# Replacements in a minibinder against a nuclear transport factor 2 family protein

The target is a nuclear transport factor 2 family protein from Sphingomonadales. Its site consists mainly of strands bearing aromatic and aliphatic side chains, with charged residues among them and loops and helices alongside.

Target sequence: MRKFLTTSILAASIALAGCSGAADETATGDNVAAGAEAESEALTFNTPVDNDVLTKMFQWWNTAYKNPEGFTPEAFGTYFTDDAVMRINGKKRVSGLDDLATHFRKIQADTDKVVINLPFIRSFSSPDGSKIFTYHSIDAAANGEDSNELVMGYAEIRDGKISVIDFLSVDGTHEAYETAE

The starting design is a helical minibinder of 71 residues: DDDDDDDDLSDEEKRRKILRKYERRLERAIDISFENPEQREEGKKFVRKMARKIAKKSPESYSKIMRRANQ

A model of the two together, with the target as the first chain:
Amino acid sequence: MRKFLTTSILAASIALAGCSGAADETATGDNVAAGAEAESEALTFNTPVDNDVLTKMFQWWNTAYKNPEGFTPEAFGTYFTDDAVMRINGKKRVSGLDDLATHFRKIQADTDKVVINLPFIRSFSSPDGSKIFTYHSIDAAANGEDSNELVMGYAEIRDGKISVIDFLSVDGTHEAYETAE
Amino acid sequence: DDDDDDDDLSDEEKRRKILRKYERRLERAIDISFENPEQREEGKKFVRKMARKIAKKSPESYSKIMRRANQ
Repeated sequence: MRKFLTTSILAASIALAGCSGAADETATGDNVAAGAEAESEALTFNTPVDNDVLTKMFQWWNTAYKNPEGFTPEAFGTYFTDDAVMRINGKKRVSGLDDLATHFRKIQADTDKVVINLPFIRSFSSPDGSKIFTYHSIDAAANGEDSNELVMGYAEIRDGKISVIDFLSVDGTHEAYETAE
Repeated sequence: DDDDDDDDLSDEEKRRKILRKYERRLERAIDISFENPEQREEGKKFVRKMARKIAKKSPESYSKIMRRANQ
């Protein structure tokens, strides 16, 4: 189905249309941050279509997480190269499909719930599709404690599979970070 | 979790250091990946804005899942 956050963007865009549209489309580049609100919906980057390998991997991951035997090197090999590297918060956590499966089996064993929310809050890819940049949220629970995470992601794609994935993950909800007082 | 390594740094300083490293990695990836200067700048602004927003709101709330899973 349509996985999108356009509904909220749509409402905000309508509210702002009254006064700054005259800022001129080219001037947006000159006014550094001033174009940001108008640009949140109009990013010039190619937003990945629903069939990119990273989106497909996260969709599969959410289902596989629920199955005690869902995380296997073979299953990850559908989406990741044999030599894939994963970094989280500046540290290399995984090298190769066996490590990848072991890493996520440990997360599966140490948590009560992990849901990677799709569609991405934001995403864009390089023109040739080889680099994908994402921002998404996670709903989670561990040791009887609920939590929400925000994740910035970066992926390199080689031969149609993920060869590098690099996450910055922090606690919090997107709404709290948008409206902090 | 060792206070004797980068240990003169507070937890907030350590987190900001990690965030800046990540920001630089993504900005480099953007510079390598996009030839169009406008797309480069737009991508970098996006990365900076999101990273700074995260750092600003929750300097001590490094991912609890990552800490619990590692301990």

All structures and outcomes described here are computed predictions, and none is a measurement. Each candidate is made from the best design so far, the incumbent, and compared with it. Replacements always refer to binder residues.

## Y62->P

Y62->P scores below the starting design. The original loop tyrosine rests against target N89, whereas the candidate cannot be placed reliably on the target. Proline removes the aromatic ring and restricts the backbone, and either change may be responsible.

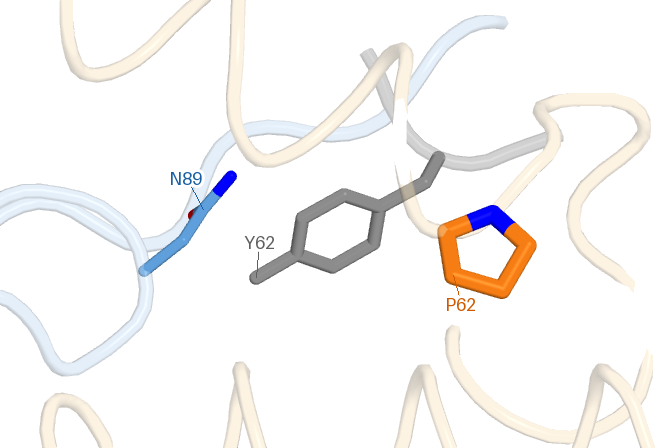
Y62->P is laid onto the earlier pose near target N89, with the old side chain gray, the new one orange and target residues blue. These views use one predicted model apiece and draw its polar contacts as dashes; the discussion ignores those that don't recur across predictions.

## M50->Y

M50->Y has a large positive predicted effect, and the candidate becomes the incumbent. In helix 2, methionine touches target Y135 and M152, while tyrosine lies against Y135 and R122. A ring plausibly suits these neighbors, since it can pack with both another aromatic and arginine's flat, charged end. Binder F46 also gains contact with target S123 and T134, and binder S33 hydrogen-bonds to target K131.

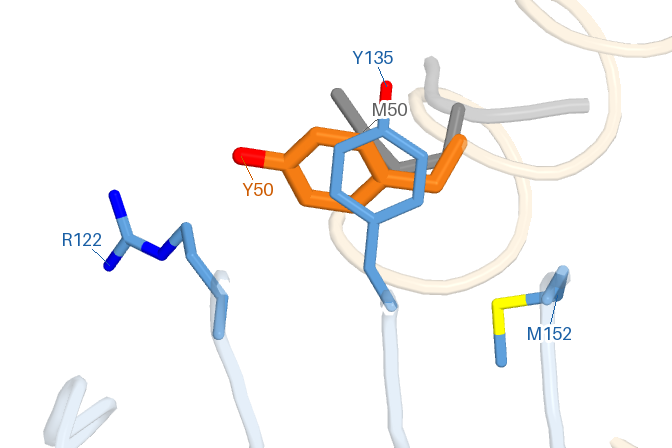
M50->Y is shown with target R122, Y135 and M152.

## F46->D

With F46->D, the candidate scores far below the incumbent. The helix 2 phenylalanine contacts a broad target patch comprising F45, R122, S123, F124, F133, T134 and M152. Aspartate retains only F124. A short, charged side chain probably fills this largely nonpolar space poorly and is costly to withdraw from water.

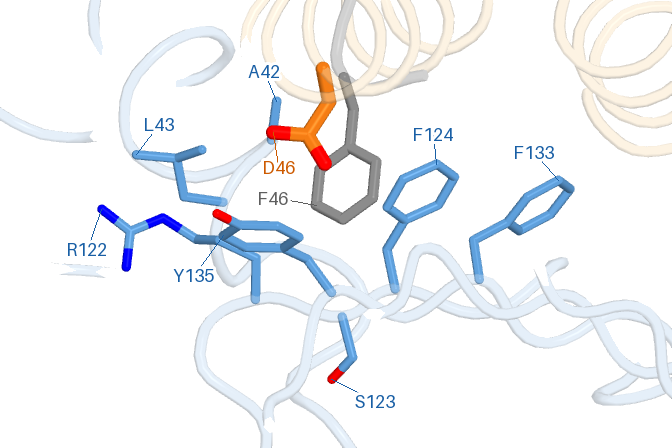
F46->D is shown with target residues including R122, F124 and F133.

## Y50->H, K53->R and A69->L

The predicted effect of Y50->H, K53->R and A69->L is negative. Histidine keeps target Y135 and reaches M152 and Y177, but leaves R122. Arginine gives up lysine's salt bridge to target E181 and hydrogen-bonds to the A180 backbone. Leucine extends helix 3 packing across target H103, K106 and I107. The losses may outweigh the new contacts, but the individual contributions are unresolved.

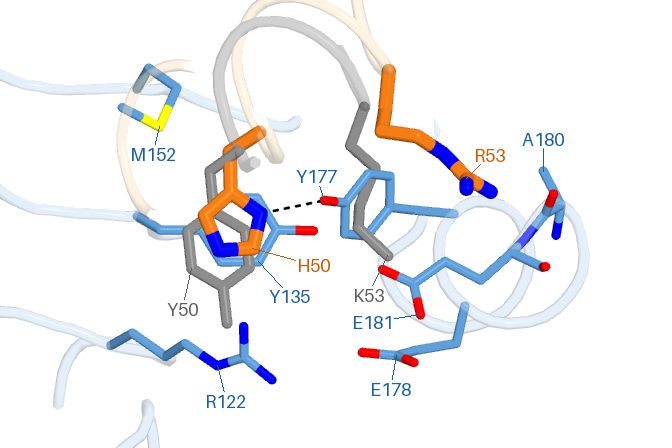
Y50->H and K53->R are shown with target residues including R122, Y177, A180 and E181.

## F46->Y

F46->Y scores far below the incumbent. Tyrosine hydrogen-bonds to the backbone of target Y135, but its packing shrinks to R122 and F124. The patch appears unable to accommodate the added hydroxyl without disturbing the ring's fit.

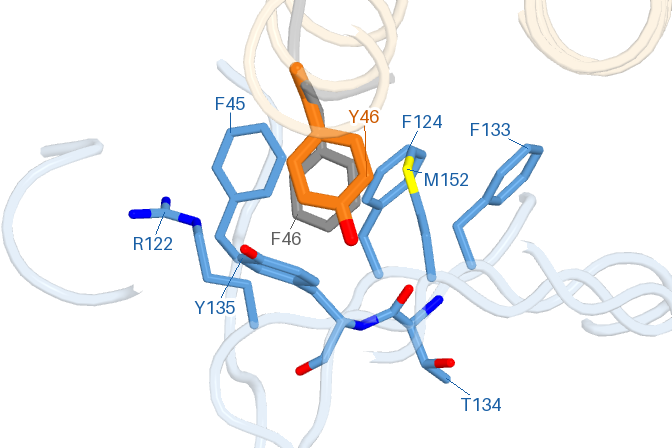
F46->Y is shown with target residues including R122, F124 and Y135.

## Y22->R, F34->S and Q39->I

Together, Y22->R, F34->S and Q39->I have a large negative predicted effect. In the incumbent, Y22 lies against target M152 and D166 through L168, F34 against target L43, F124, S126 and P127, and Q39 hydrogen-bonds to the target E41 backbone. The candidate has no dependable modelled placement. Losing both rings and the amide could explain this, but no new contacts are available to check.

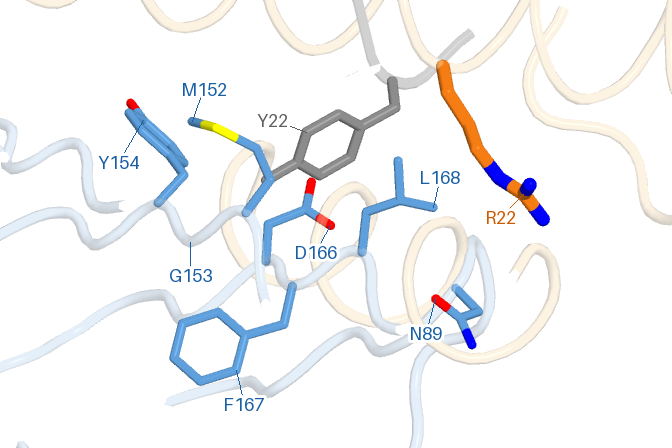
Y22->R is laid onto the earlier pose near target M152, D166, F167 and L168.

## Y22->L, F46->I and S61->R

The candidate carrying Y22->L, F46->I and S61->R scores far below the incumbent. Leucine stays against target M152 and D166 but loses their backbone hydrogen bonds and the packing with F167 and L168. Isoleucine reaches only target F45 and F124. Arginine, like serine, merely grazes target V170 and D171. The reduced coverage suggests that smaller hydrophobic side chains stand in poorly for the rings.

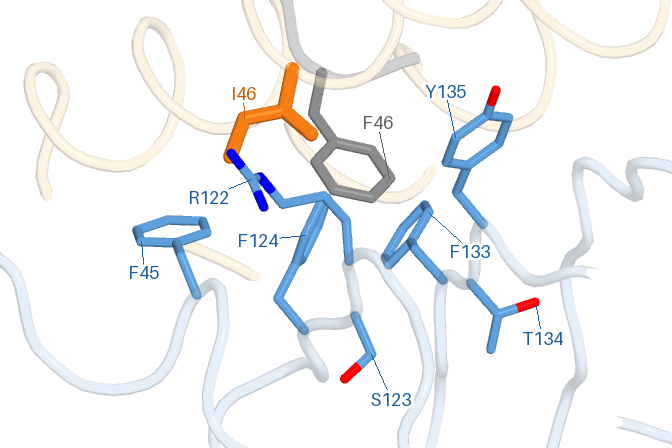
F46->I is shown with target residues including F45, F124 and F133.

## E42->I

For E42->I, the predicted effect is negative. The helix 2 glutamate contacts target A42, L43 and F45 and hydrogen-bonds to the L43 backbone, while isoleucine keeps only F45. The binder shifts, and its Y22 loses its hydrogen bonds to the target backbone. The polar contact at this target loop may therefore help position the whole binder.

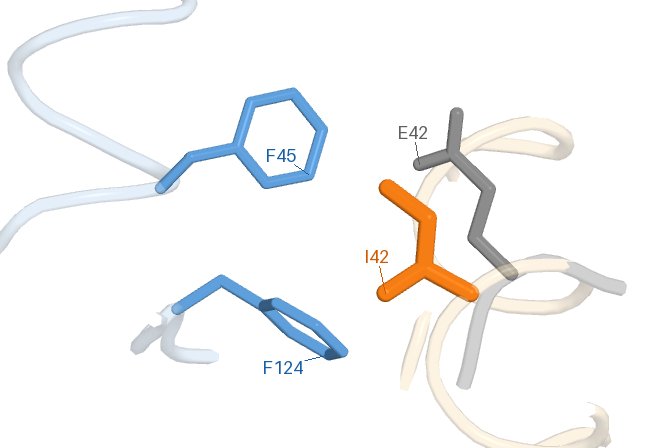
E42->I is shown near target F45 and F124, with the old binder laid onto the new pose.

## Q39->V, E42->L and F46->N

Combining Q39->V, E42->L and F46->N gives a candidate that scores far below the incumbent. Valine and leucine still touch the target loop, but the hydrogen bonds to its E41 and L43 backbone disappear. Asparagine contacts only target F45 and F124. The result agrees with the single replacements at binder positions 42 and 46.

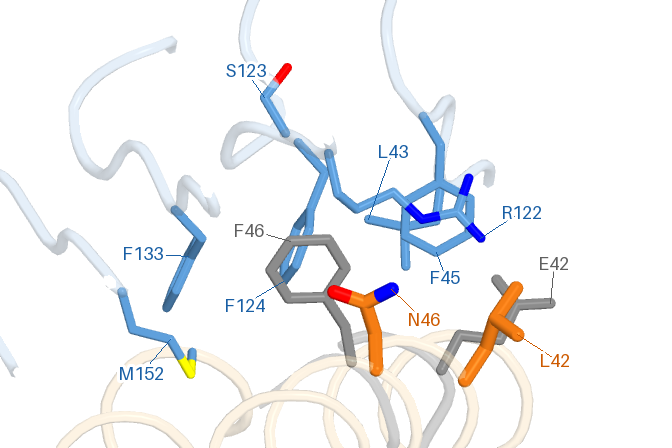
F46->N and E42->L are shown with target residues including L43, F45 and F124.

## Y22->F, S33->G and A69->V

The combination of Y22->F, S33->G and A69->V scores above the incumbent and is carried forward with M50->Y. Phenylalanine preserves helix 1 packing against target M152, D166, F167 and L168 without tyrosine's hydrogen bonds, suggesting that the hydroxyl is dispensable. Glycine gives up the hydrogen bond to target K131. Valine meets target H103 and I107, where alanine only brushes H103. This added packing may help, although no replacement can be credited alone.

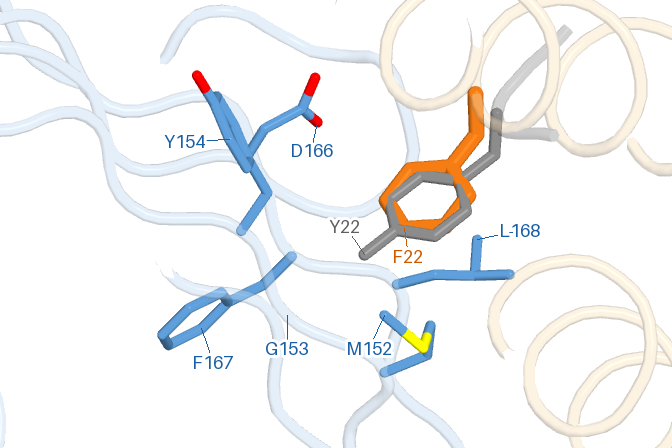
Y22->F is shown with target residues including M152, D166, F167 and L168.

## R25->Q, E42->N and S63->K

A large negative predicted effect follows R25->Q, E42->N and S63->K. Neutral glutamine cannot keep arginine's salt bridge to target D166. Asparagine touches target A42 instead of hydrogen-bonding to L43, and lysine loses serine's hydrogen bond to target E149 without finding a stable partner. The binder shifts, plausibly because separate polar anchors disappear together.

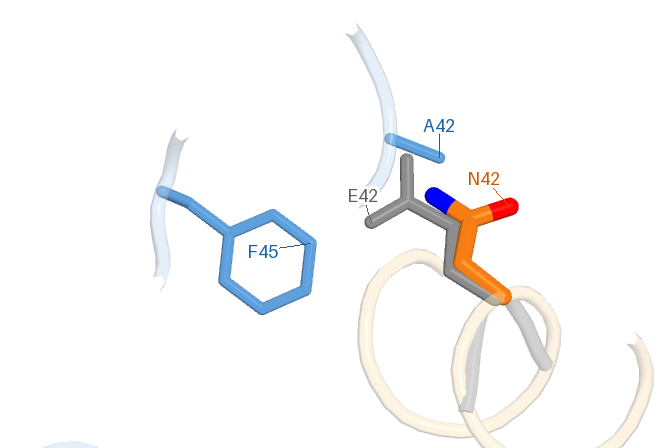
E42->N is shown near target A42 and F45, with the old binder laid onto the new pose.

## E38->K

E38->K scores about level with the incumbent and is not kept. The helix 2 glutamate has no persistent target contact, while lysine touches target E41. Although their charges are complementary, the contact brings no evident benefit.

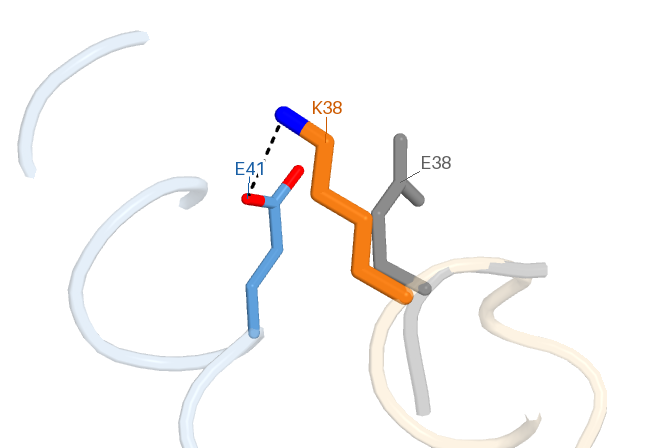
E38->K is shown with target E41.

## D7->E

The predicted effect of D7->E is roughly neutral, so the incumbent stays. Neither residue makes lasting contact with the target from the binder's acidic N-terminal tail. With charge also preserved, the interface probably changes little.

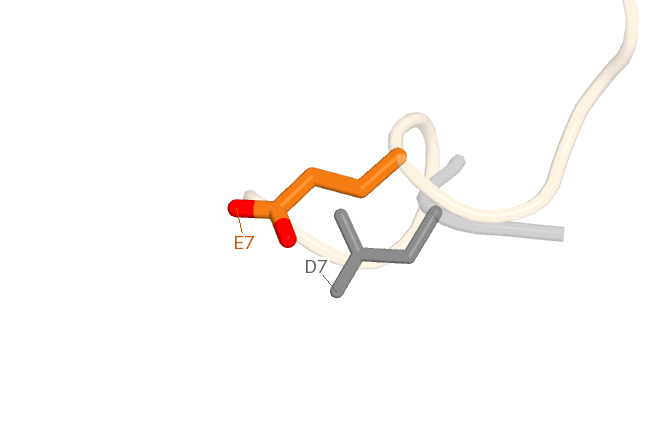
D7->E is shown with no target residue close enough to draw.

## Q39->W

Q39->W scores far below the incumbent. In helix 2, glutamine contacts target E41 and L43 and hydrogen-bonds to the E41 backbone, whereas tryptophan lies against P127. The binder moves, and its F34 and E42 both lose target L43. The bulky ring seems to disrupt a shared hold on this loop.

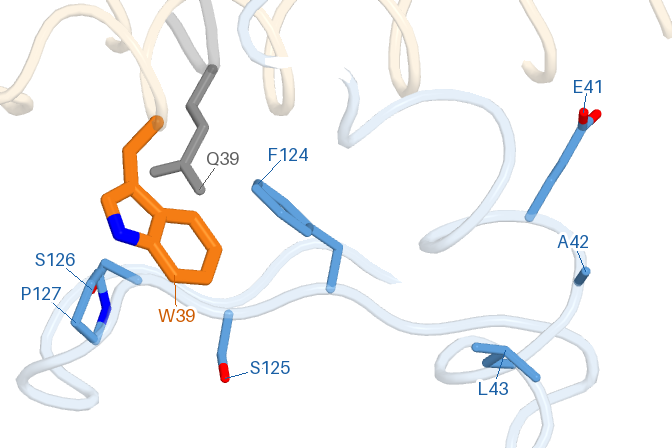
Q39->W is shown with target residues including E41, L43 and P127.

## R25->W, S61->H and Y62->G

For R25->W, S61->H and Y62->G, the predicted effect is strongly negative. Tryptophan forfeits the salt bridge to target D166, the backbone hydrogen bond between position 61 and target D171 disappears, and glycine only skims target N89. Any of these losses could contribute, as could a more flexible binder loop.

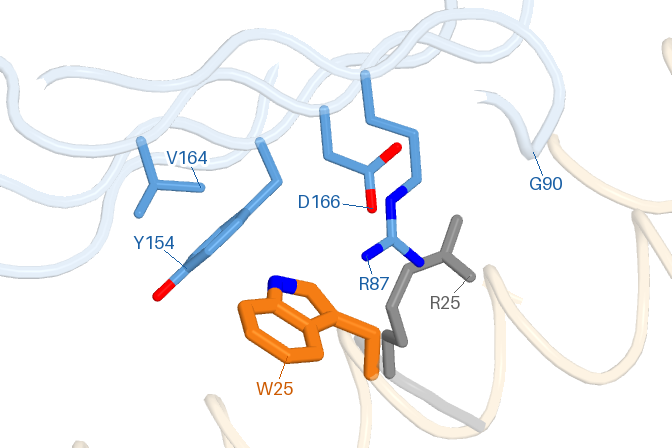
R25->W is shown with target residues including R87, Y154 and D166.

## F22->L, I30->K and F34->Y

With F22->L, I30->K and F34->Y, the candidate scores far below the incumbent. No reliable arrangement of the complex emerges, so only the old contacts offer clues. Leucine removes the ring beside target F167 and L168, lysine puts charge where isoleucine meets target F133, and tyrosine adds a hydroxyl near target F124 and P127. Each could disturb nonpolar packing.

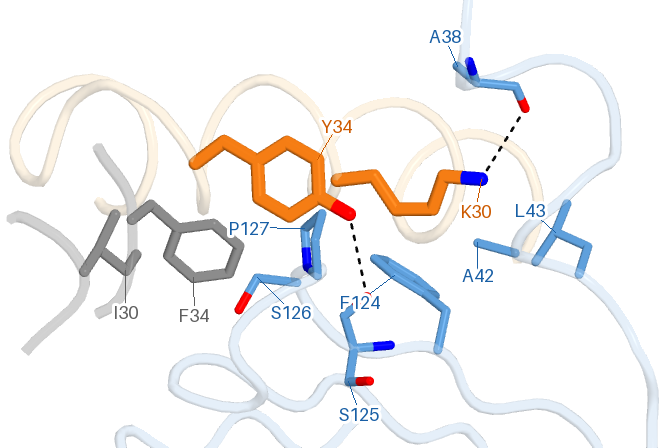
F34->Y and I30->K are shown with target residues including L43, F124 and P127.

## F34->L

F34->L scores below the incumbent. From the loop after helix 1, phenylalanine spans target L43 and F124 through P127, while leucine retains only S126 and P127. The ring's reach probably helps bridge these two target segments.

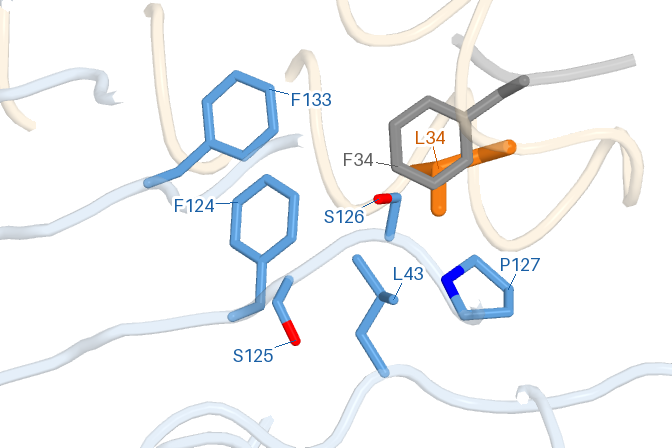
F34->L is shown with target residues including L43, F124, S126 and P127.

## The final design and what the predictions favor

The best design carries Y22->F, S33->G, M50->Y and A69->V. It scores far above the start, and its interface is predicted with confidence.

Final sequence: DDDDDDDDLSDEEKRRKILRKFERRLERAIDIGFENPEQREEGKKFVRKYARKIAKKSPESYSKIMRRVNQ

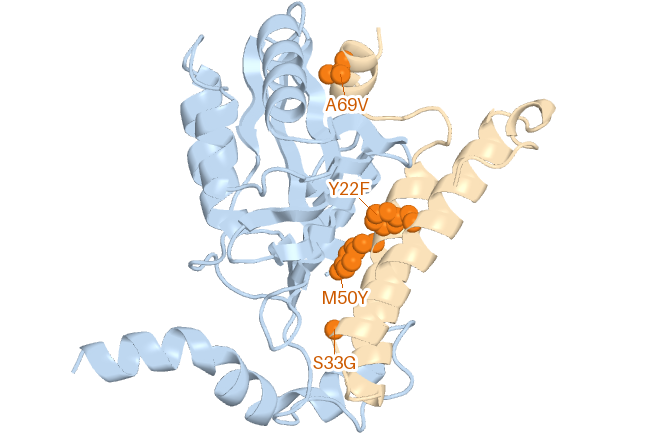
The final complex shows the target in pale blue and the binder in pale orange, with side chains that differ from the start as orange spheres.

The predictions favor aromatic side chains against the target's strands. The clearest evidence is for phenylalanine at binder position 46, in the patch around target F124, and tyrosine at 50, beside target R122 and Y135. Phenylalanine is also preferred to leucine at 34. A ring at 22 and valine at 69 appear suitable, although that evidence comes only from combined replacements.

Around this core, the predictions favor binder Q39 and E42, which hydrogen-bond to the backbone of target E41 and L43. Combined replacements also suggest keeping binder R25 paired with target D166, and binder S61 and S63 bonded to target D171 and E149, respectively.

They disfavor smaller or more polar side chains at binder position 46, even tyrosine, as well as hydrophobic replacements at 39 and 42 and proline at 62. A new contact is a poor guide to predicted improvement when it comes at the cost of this packing or these polar anchors.